Client: What chemical problem does this site on acyl-coenzyme A thioesterase 13, from Caenogastropoda, pose?

Consultant: It mixes greasy side chains with charged ones, many of them basic, across helices and loops. A binder has to cover the nonpolar parts without leaving polar groups stranded. The structures and outcomes we discuss are all computed, and none is measured.

Client: The target sequence is: MPHKAARALEIMRAFAKKRISSGRFDSAVLSKAIITGGSEGHVKCKIPVTPELLNGIGTLHGGAVATMVDSVSTWALVSVGKNVPGVSVDLSISFMKAANPGDTVVVEARVSHLGRRLAFLNVDVTSRSTGSLLAQGRHTKFVGGLGEKKNSTESSSTC

The starting design, a 73-residue minibinder, is: SEENQKKINKIYVELALEKMDILENRKDLEELEKLKKRMKKKIKKVAGGDKKLEKEMMALLEEAEQQIYEAMN

Folding the sequences together gives this model.
């Protein structure tokens, strides 16, 4: 359905732009991100490995990778369901290979399952120059409770 | 038609973004009412007198409103 894919992509582009322009934490990592494609619950972007994203040994900082996984998977999530970014309850990253300065990473995220309360998201981070898999992420977000009359501490994953 | 689908998609996208704004910023029922008035006016303008198209876009607004209202309560 090309119309549904197009509107999903438009939502993800607008959401990403709004978040990046707000100047909050994730915009420092994603300021030069370019969404290159997507569809409902699926987004692909490229992010240059700039000097401010490097760790002390001169490779892409693991924390920057974690931020990419967190934010880009959330872009995929807002394109489906209730169109809400949710709250993280789990973020897991396997680091397989370092990204070098001057490279560009390709970050591809998918909604693997969207339930009433939980969204399960997967992310692959690859080198554009070599095609090598650099990291894989799994991200679980709470998307329920908004509109579910729950008067409990479960409303926040940080409690 | 393809042109009508583009108009519907434009309204759908805007409603999705407004829904996120209201819920993330914990805006109240007054802000929801302002959104409803603004979007009804925009839907009528975009529909340009096409009653079937207008009805379809108004249904999107009603769904978004219901989702926001349920999330606020």
């Amino acid at each position: 359905m090309p119309h549904k894919a197009a509107r999903a992509l438009e939502i993800m582009r607008a959401f990403a732009k709004k978040r990046i322009s707000s100047g909050r934490f994730d915009s420092a990592v994603l300021s030069k991100a370019i969404i290159t494609g997507g569809s409902e619950g699926h987004v692909k972007c490229k992010i240059p490995v700039t000097p401010e994203l490097l760790n002390g040994i001169g490779t892409l900082h693991g924390g920057a990778v974690a931020t990419m996984v967190d934010s880009v998977s959330t872009w995929a999530l807002v394109s489906v369901g209730k169109n809400v970014p949710g709250v993280s309850v789990d973020l897991s990253i396997s680091f397989m290979k370092a990204a070098n300065p001057g490279d560009t990473v390709v970050v591809e995220a998918r909604v693997s399952h969207l339930g009433r309360r939980l969204a399960f998201l997967n992310v692959d981070v690859t080198s554009r120059s070599t095609g090598s898999l650099l990291a894989q992420g799994r991200h679980t977000k709470f998307v329920g409770g908004l509109g579910e009359k729950k008067n409990s501490t479960e409303s926040s994953s940080t409690c | 038609s393809e042109e009508n689908q583009k108009k519907i998609n434009k309204i759908y996208v805007e409603l999705a973004l407004e829904k996120m704004d209201i819920l993330e910023n914990r805006k109240d029922l007054e802000e929801l009412e302002k959104l409803k008035k603004r979007m009804k006016k925009k839907i009528k303008k975009v529909a340009g007198g096409d009653k079937k198209l207008e009805k379809e876009m108004m249904a999107l607004l009603e769904e978004a409103e219901q989702q926001i209202y349920e999330a606020m309560n």

How does it sit?

Consultant: Binder helix 1 makes most of the contacts, running from target His3 past Ile11 and Phe15 to Arg19 and the loop from Lys82 to Pro85. Helix 3 reaches target Leu146. Each candidate is compared with the parent sequence, the best design so far.

Client: Take glutamate 2 to arginine with asparagine 9 to proline.

Consultant: That ranks far lower, with no reliable bound arrangement. Binder Glu2 has no steady contact, but Asn9 hydrogen-bonds to the backbone of target His3 and lies against Arg7. Proline lacks that side-chain amide and disrupts helices, making it the likelier culprit, though the mutations are not separated.

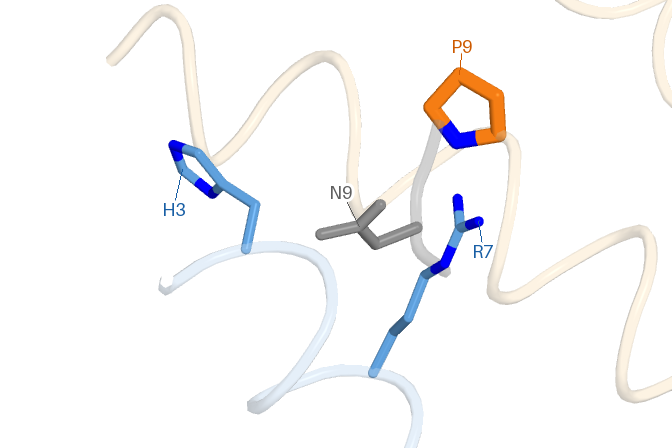
Asparagine 9 to proline, overlaid on the parent's pose near target His3 and Arg7, with the old side chain gray, the new orange and target residues blue. Throughout, dashed lines are the polar contacts of just the one model drawn; the description keeps to bonds found in a majority of the models.

Client: What about tyrosine 12 to aspartate with glutamate 24 to valine?

Consultant: It is far inferior by the score, and its placement is uncertain. In helix 1, Tyr12 covers target Arg7 and Ile11, while Glu24 forms a salt bridge with Arg19 and touches Pro85. Losing either the ring or the charge could explain it.

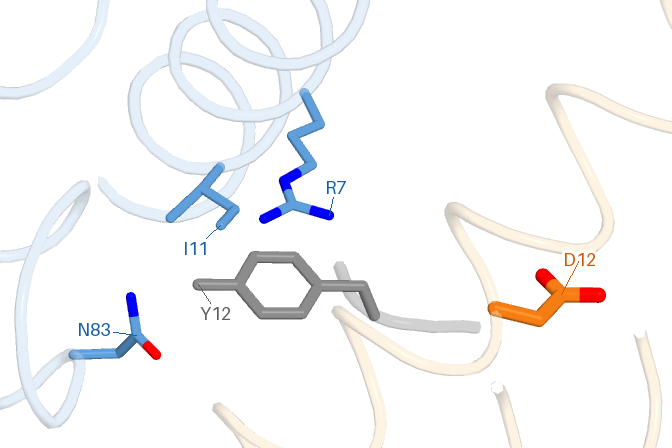
Tyrosine 12 to aspartate, overlaid on the parent's pose near target Arg7, Ile11 and Asn83.

Client: And methionine 20 to phenylalanine?

Consultant: It is predicted to be neutral. Met20, in helix 1, rests against target Phe15, Val78 and Asn83. The ring keeps these and adds Ile11, so the patch seems to accept extra bulk without rewarding it. The parent sequence stays.

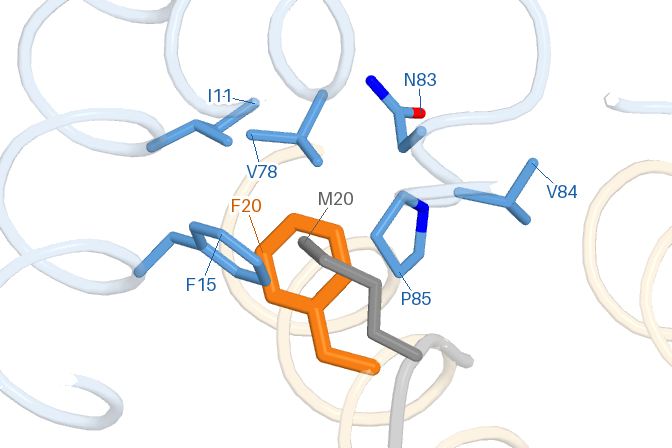
Methionine 20 to phenylalanine, with target Ile11, Phe15, Val78 and Asn83.

Client: Methionine 20 to isoleucine with leucine 23 to isoleucine?

Consultant: Predicted affinity rises, and both mutations enter the parent sequence. Ile20 keeps methionine's partners and also reaches target Pro85. Binder position 23 only grazes the target, at Val84 before and Leu146 after. A compact, branched side chain may fit well at 20, but the credit belongs to the pair.

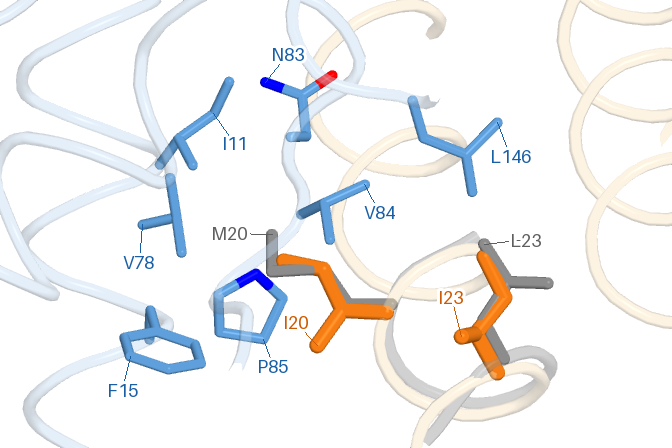
Methionine 20 and leucine 23, each to isoleucine, with target Phe15, Val78, Val84, Pro85 and Leu146.

Client: Alanine 16 to aspartate, leucine 17 to valine and glutamate 63 to proline?

Consultant: This candidate is predicted to bind far worse, with no trustworthy pose. Binder Ala16 nestles against target Ile11 and Asn83, Leu17 meets Ala14 and Phe15, and Glu63 just brushes Lys149. Burying a charge, shortening the leucine or kinking helix 3 could each do harm.

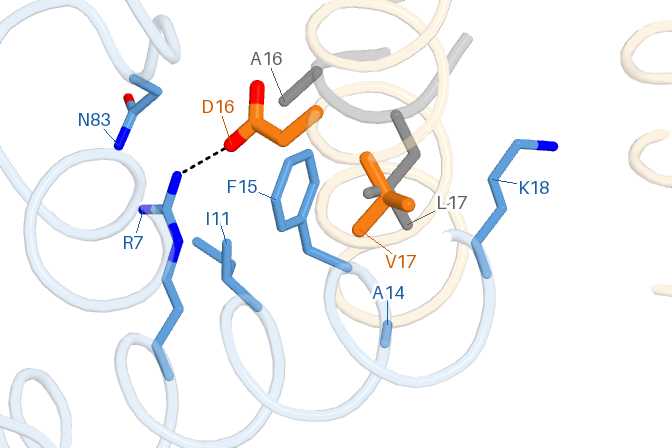
Leucine 17 to valine and alanine 16 to aspartate, with target Ile11, Ala14, Phe15 and Asn83.

Client: How does asparagine 9 to methionine fare?

Consultant: It ranks about level, so the parent sequence stays. Hydrogen bonds to target His3 and Arg7 give way to packing against Pro2, Ala6, Arg7 and Glu10. The binder shifts: its Tyr12 and Leu60 gain target Met1, while its Gln5, Val13 and Ala16 lose His3, Arg7 and Asn83 respectively. The gains and losses apparently cancel.

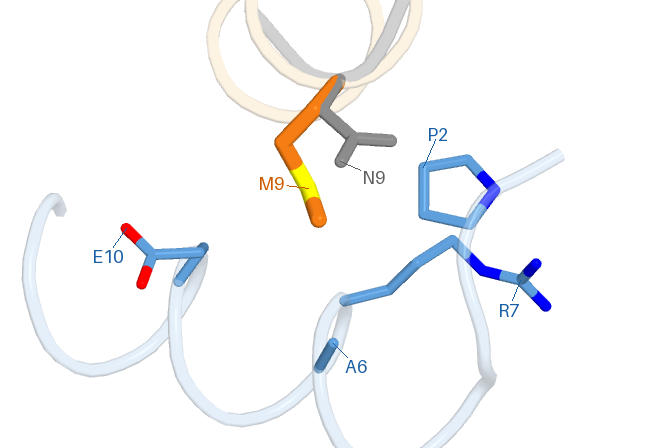
Asparagine 9 to methionine, with the old binder overlaid on the new pose near target Pro2, Ala6, Arg7 and Glu10.

Client: Alanine 16 to leucine with glutamate 24 to tyrosine?

Consultant: The pair is predicted to be strongly deleterious, and no dependable complex emerges. Leucine may crowd the space that Ala16 fills beside target Ile11 and Asn83, and tyrosine cannot replace the salt bridge to Arg19.

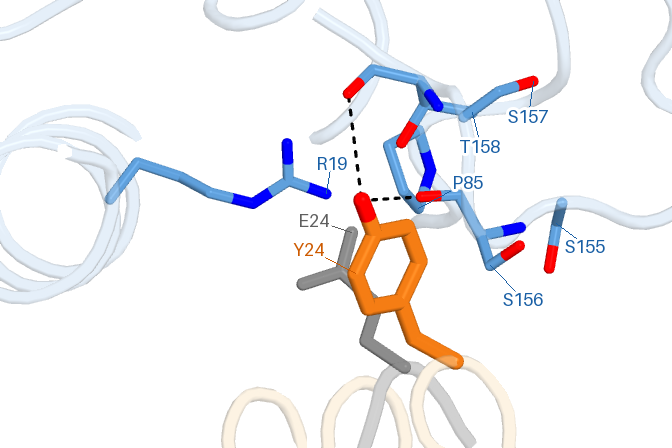
Glutamate 24 to tyrosine, with target Arg19, Pro85 and Ser155 to Thr158.

Client: Glutamate 24 to phenylalanine, alone?

Consultant: Predicted affinity falls sharply. The ring still touches target Pro85 and picks up Thr158, but the salt bridge with Arg19 is gone. Added nonpolar contact seems a poor exchange for that charge pair.

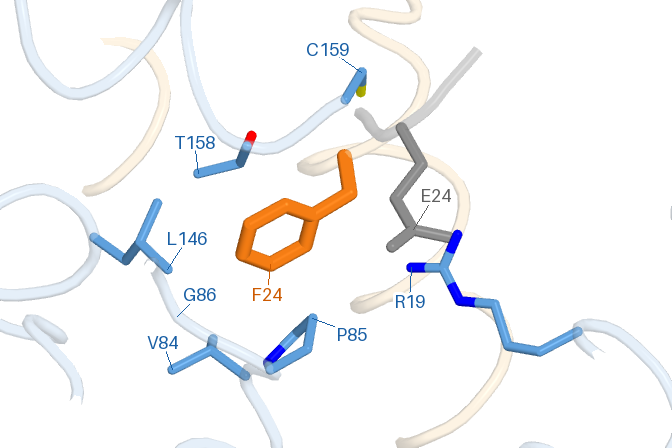
Glutamate 24 to phenylalanine, with target Arg19, Pro85 and Thr158.

Client: In helix 3, glutamine 67 to glutamate?

Consultant: That is superior by the score and becomes the parent sequence. Both side chains lie against target Lys82, and no new salt bridge appears, so the contacts do not explain the gain. General attraction to a basic neighborhood is one possibility.

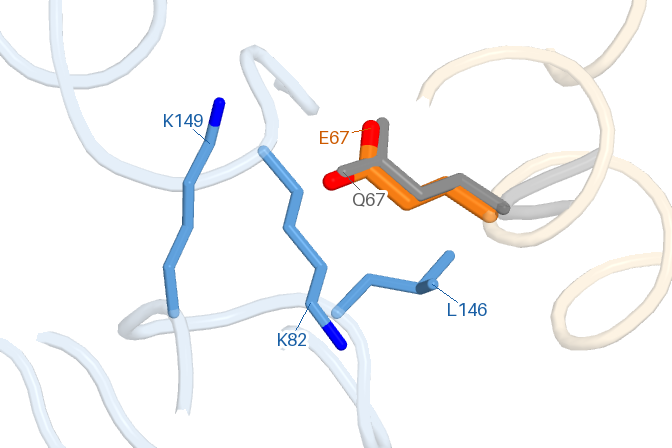
Glutamine 67 to glutamate, with target Lys82, Leu146 and Lys149.

Client: Asparagine 9 to aspartate with isoleucine 22 to methionine?

Consultant: This one ranks higher, and both mutations carry forward. Asp9 keeps a hydrogen bond to target His3, nestles against it, and turns the hydrogen bond with Arg7 into a salt bridge. Binder position 22 has no steady contact either way, and Ala71 loses target Leu146. The new charge pair is the likelier cause.

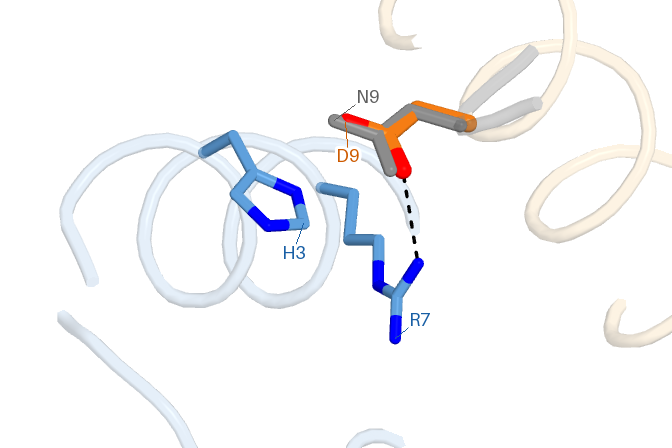
Asparagine 9 to aspartate, with target His3 and Arg7.

Client: Glutamate 67 to arginine with glutamate 70 to arginine?

Consultant: The candidate is predicted to bind much worse. In helix 3, Glu67 leans on target Lys82 and Glu70 forms a salt bridge with it. Arg67 only skims Lys82, Gly147 and Glu148, while Arg70 moves against Glu148. Placing positive charges beside the lysine probably causes repulsion.

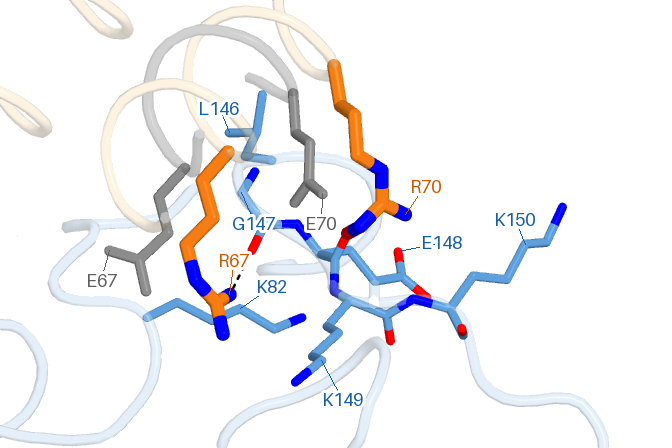
Glutamates 67 and 70 to arginine, with target Lys82, Gly147 and Glu148.

Client: Aspartate 9 to asparagine?

Consultant: Predicted affinity falls. Asparagine hydrogen-bonds to target His3 and Arg7 but forms no salt bridge. Since binder Met22 stays, this isolates the benefit of aspartate and points to its charge. The parent sequence keeps Asp9.

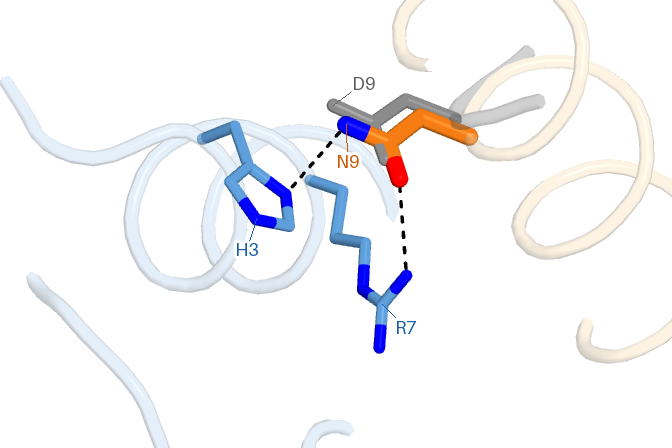
Aspartate 9 to asparagine, with target His3 and Arg7.

Client: Alanine 16 to aspartate with glutamate 67 to leucine?

Consultant: It ranks far lower and has no convincing placement. Aspartate again puts a charge where Ala16 meets target Ile11 and Asn83, while leucine removes an acid beside Lys82. The recurrence casts suspicion on Asp16 without isolating it.

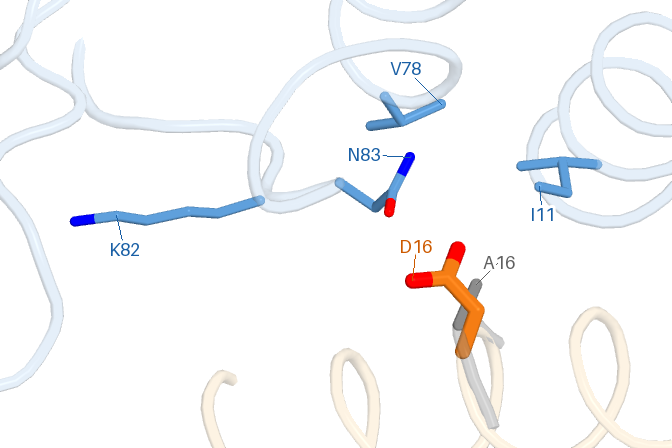
Alanine 16 to aspartate, with target Ile11, Val78, Lys82 and Asn83.

Client: Glutamate 24 to glutamine?

Consultant: The mutation is predicted to be deleterious. Glutamine has nearly the same shape and still touches target Pro85, but loses the salt bridge to Arg19. That suggests the charge itself matters. The drop is smaller than with phenylalanine, perhaps because glutamine remains polar and less bulky.

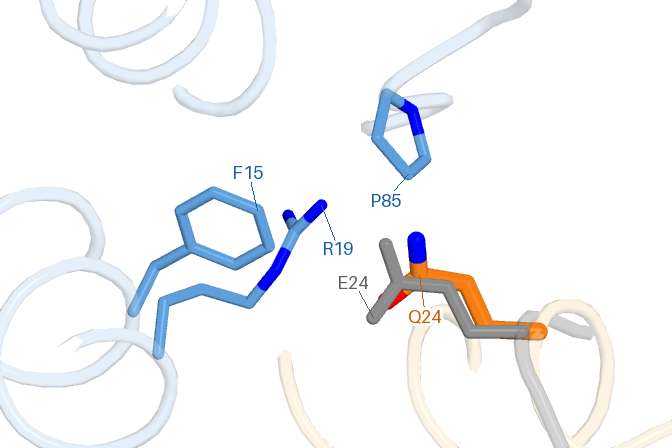
Glutamate 24 to glutamine, with target Phe15, Arg19 and Pro85.

Client: Isoleucine 20 to methionine with glutamate 67 to glutamine?

Consultant: That is inferior by the score. Met20 retains target Phe15, Val78 and Asn83 but gives up Pro85, and Gln67 stays against Lys82. The result agrees with the earlier gains, although reversing position 67 alone might account for it.

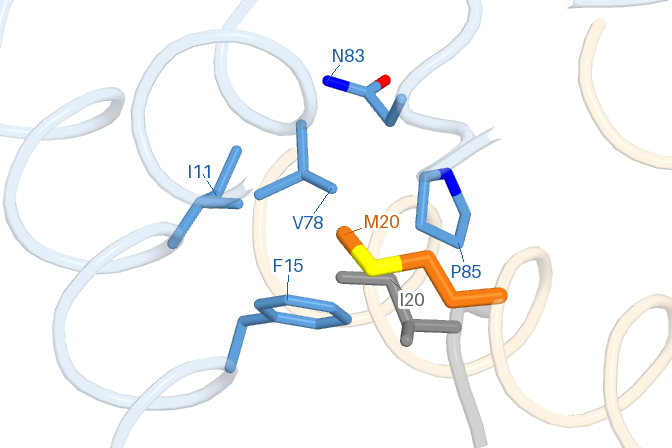
Isoleucine 20 to methionine, with target Phe15, Val78, Asn83 and Pro85.

Client: Leucine 17 to methionine, glutamate 67 to isoleucine and alanine 71 to leucine?

Consultant: Together they are predicted to be beneficial, and all enter the parent sequence. Binder Leu17 by now touches only target Ala14, whereas Met17 also reaches Phe15. Ile67 still rests on Lys82, and Leu71 meets Val84 where alanine has no steady contact. Wider nonpolar coverage plausibly helps, though no single mutation can claim the gain. An acid at 67 is evidently dispensable in this combination.

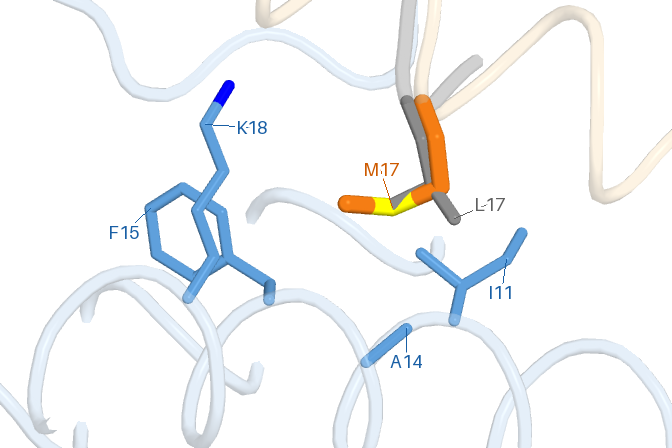
Leucine 17 to methionine, with target Ile11, Ala14, Phe15 and Lys18.

Client: Aspartate 9 to glycine with isoleucine 20 to leucine?

Consultant: Predicted affinity falls steeply, and the pose becomes unreliable. Glycine removes the side chain that engages target His3 and Arg7, and may loosen helix 1. Leucine changes the shape presented to Phe15 and Val78. Their separate effects are unknown.

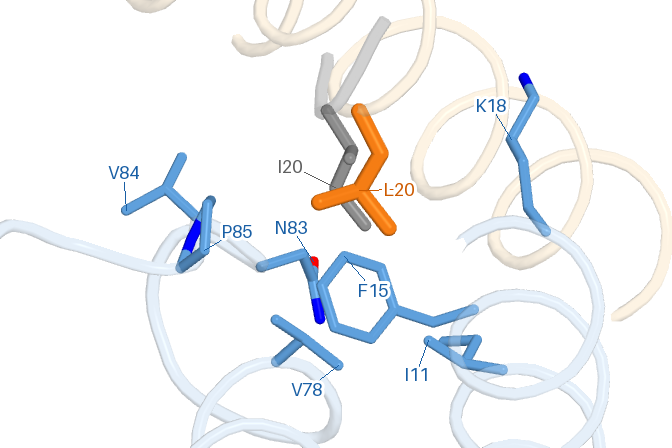
Isoleucine 20 to leucine, with target Ile11, Phe15, Val78 and Asn83.

Client: Glutamate 70 to tyrosine?

Consultant: It comes out even by the score, so the parent sequence stands. Glu70 pairs with target Lys82 but sits near the like charge of Glu148. Tyrosine lies against Lys82, Gly144, Gly145 and Glu148, hydrogen-bonding to Glu148 and the Gly145 backbone. Binder Leu71 also gains a backbone hydrogen bond with target Leu146. These additions seem only to offset the lost salt bridge.

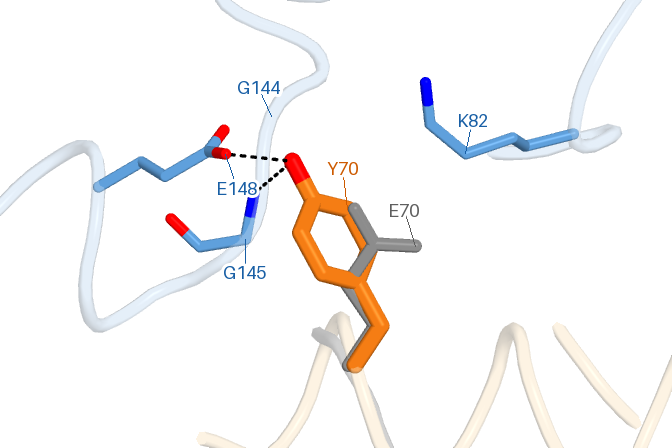
Glutamate 70 to tyrosine, with target Lys82, Gly144, Gly145 and Glu148.

Client: Which design is best overall?

Consultant: The one carrying Asp9, Met17, Ile20, Met22, Ile23, Ile67 and Leu71. It ranks far higher than the start, and its interface is predicted with confidence. Its sequence is: SEENQKKIDKIYVELAMEKIDMIENRKDLEELEKLKKRMKKKIKKVAGGDKKLEKEMMALLEEAEQIIYELMN

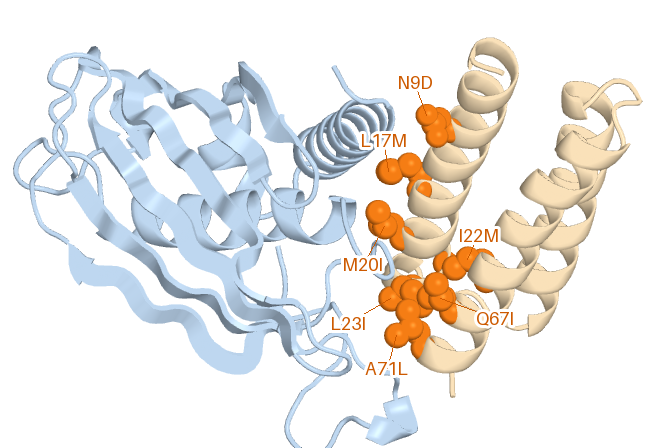
The final complex, with the target pale blue, the binder pale orange and side chains that differ from the start as orange spheres.

Client: What does this target want from a binder?

Consultant: The predictions favor a helix with a nonpolar middle and acids on either side. The best-supported choices are binder Asp9 facing target Arg7 and Glu24 facing Arg19, since swapping either for its amide lowers the ranking. Binder Asp21 also pairs with target Lys18, and Lys19 hydrogen-bonds to Asn83 and the Lys82 backbone, though neither is varied.

In the middle, binder Tyr12, Val13 and Ala16 cover target Ile11, Met17 meets Ala14 and Phe15, and Ile20 meets Phe15 and Val78. Position 16 appears to need a small, uncharged side chain, though it only ever changes alongside other mutations. On helix 3, the predictions favor Ile67 against target Lys82 and Leu71 against Val84, as a set with Met17. Position 70 accepts glutamate or tyrosine.

They disfavor removing the charge at 24, and combinations that put proline or glycine in these helices, aspartate at 12, aspartate or leucine at 16, or arginines beside target Lys82. Extra contacts alone do not guarantee better predicted binding.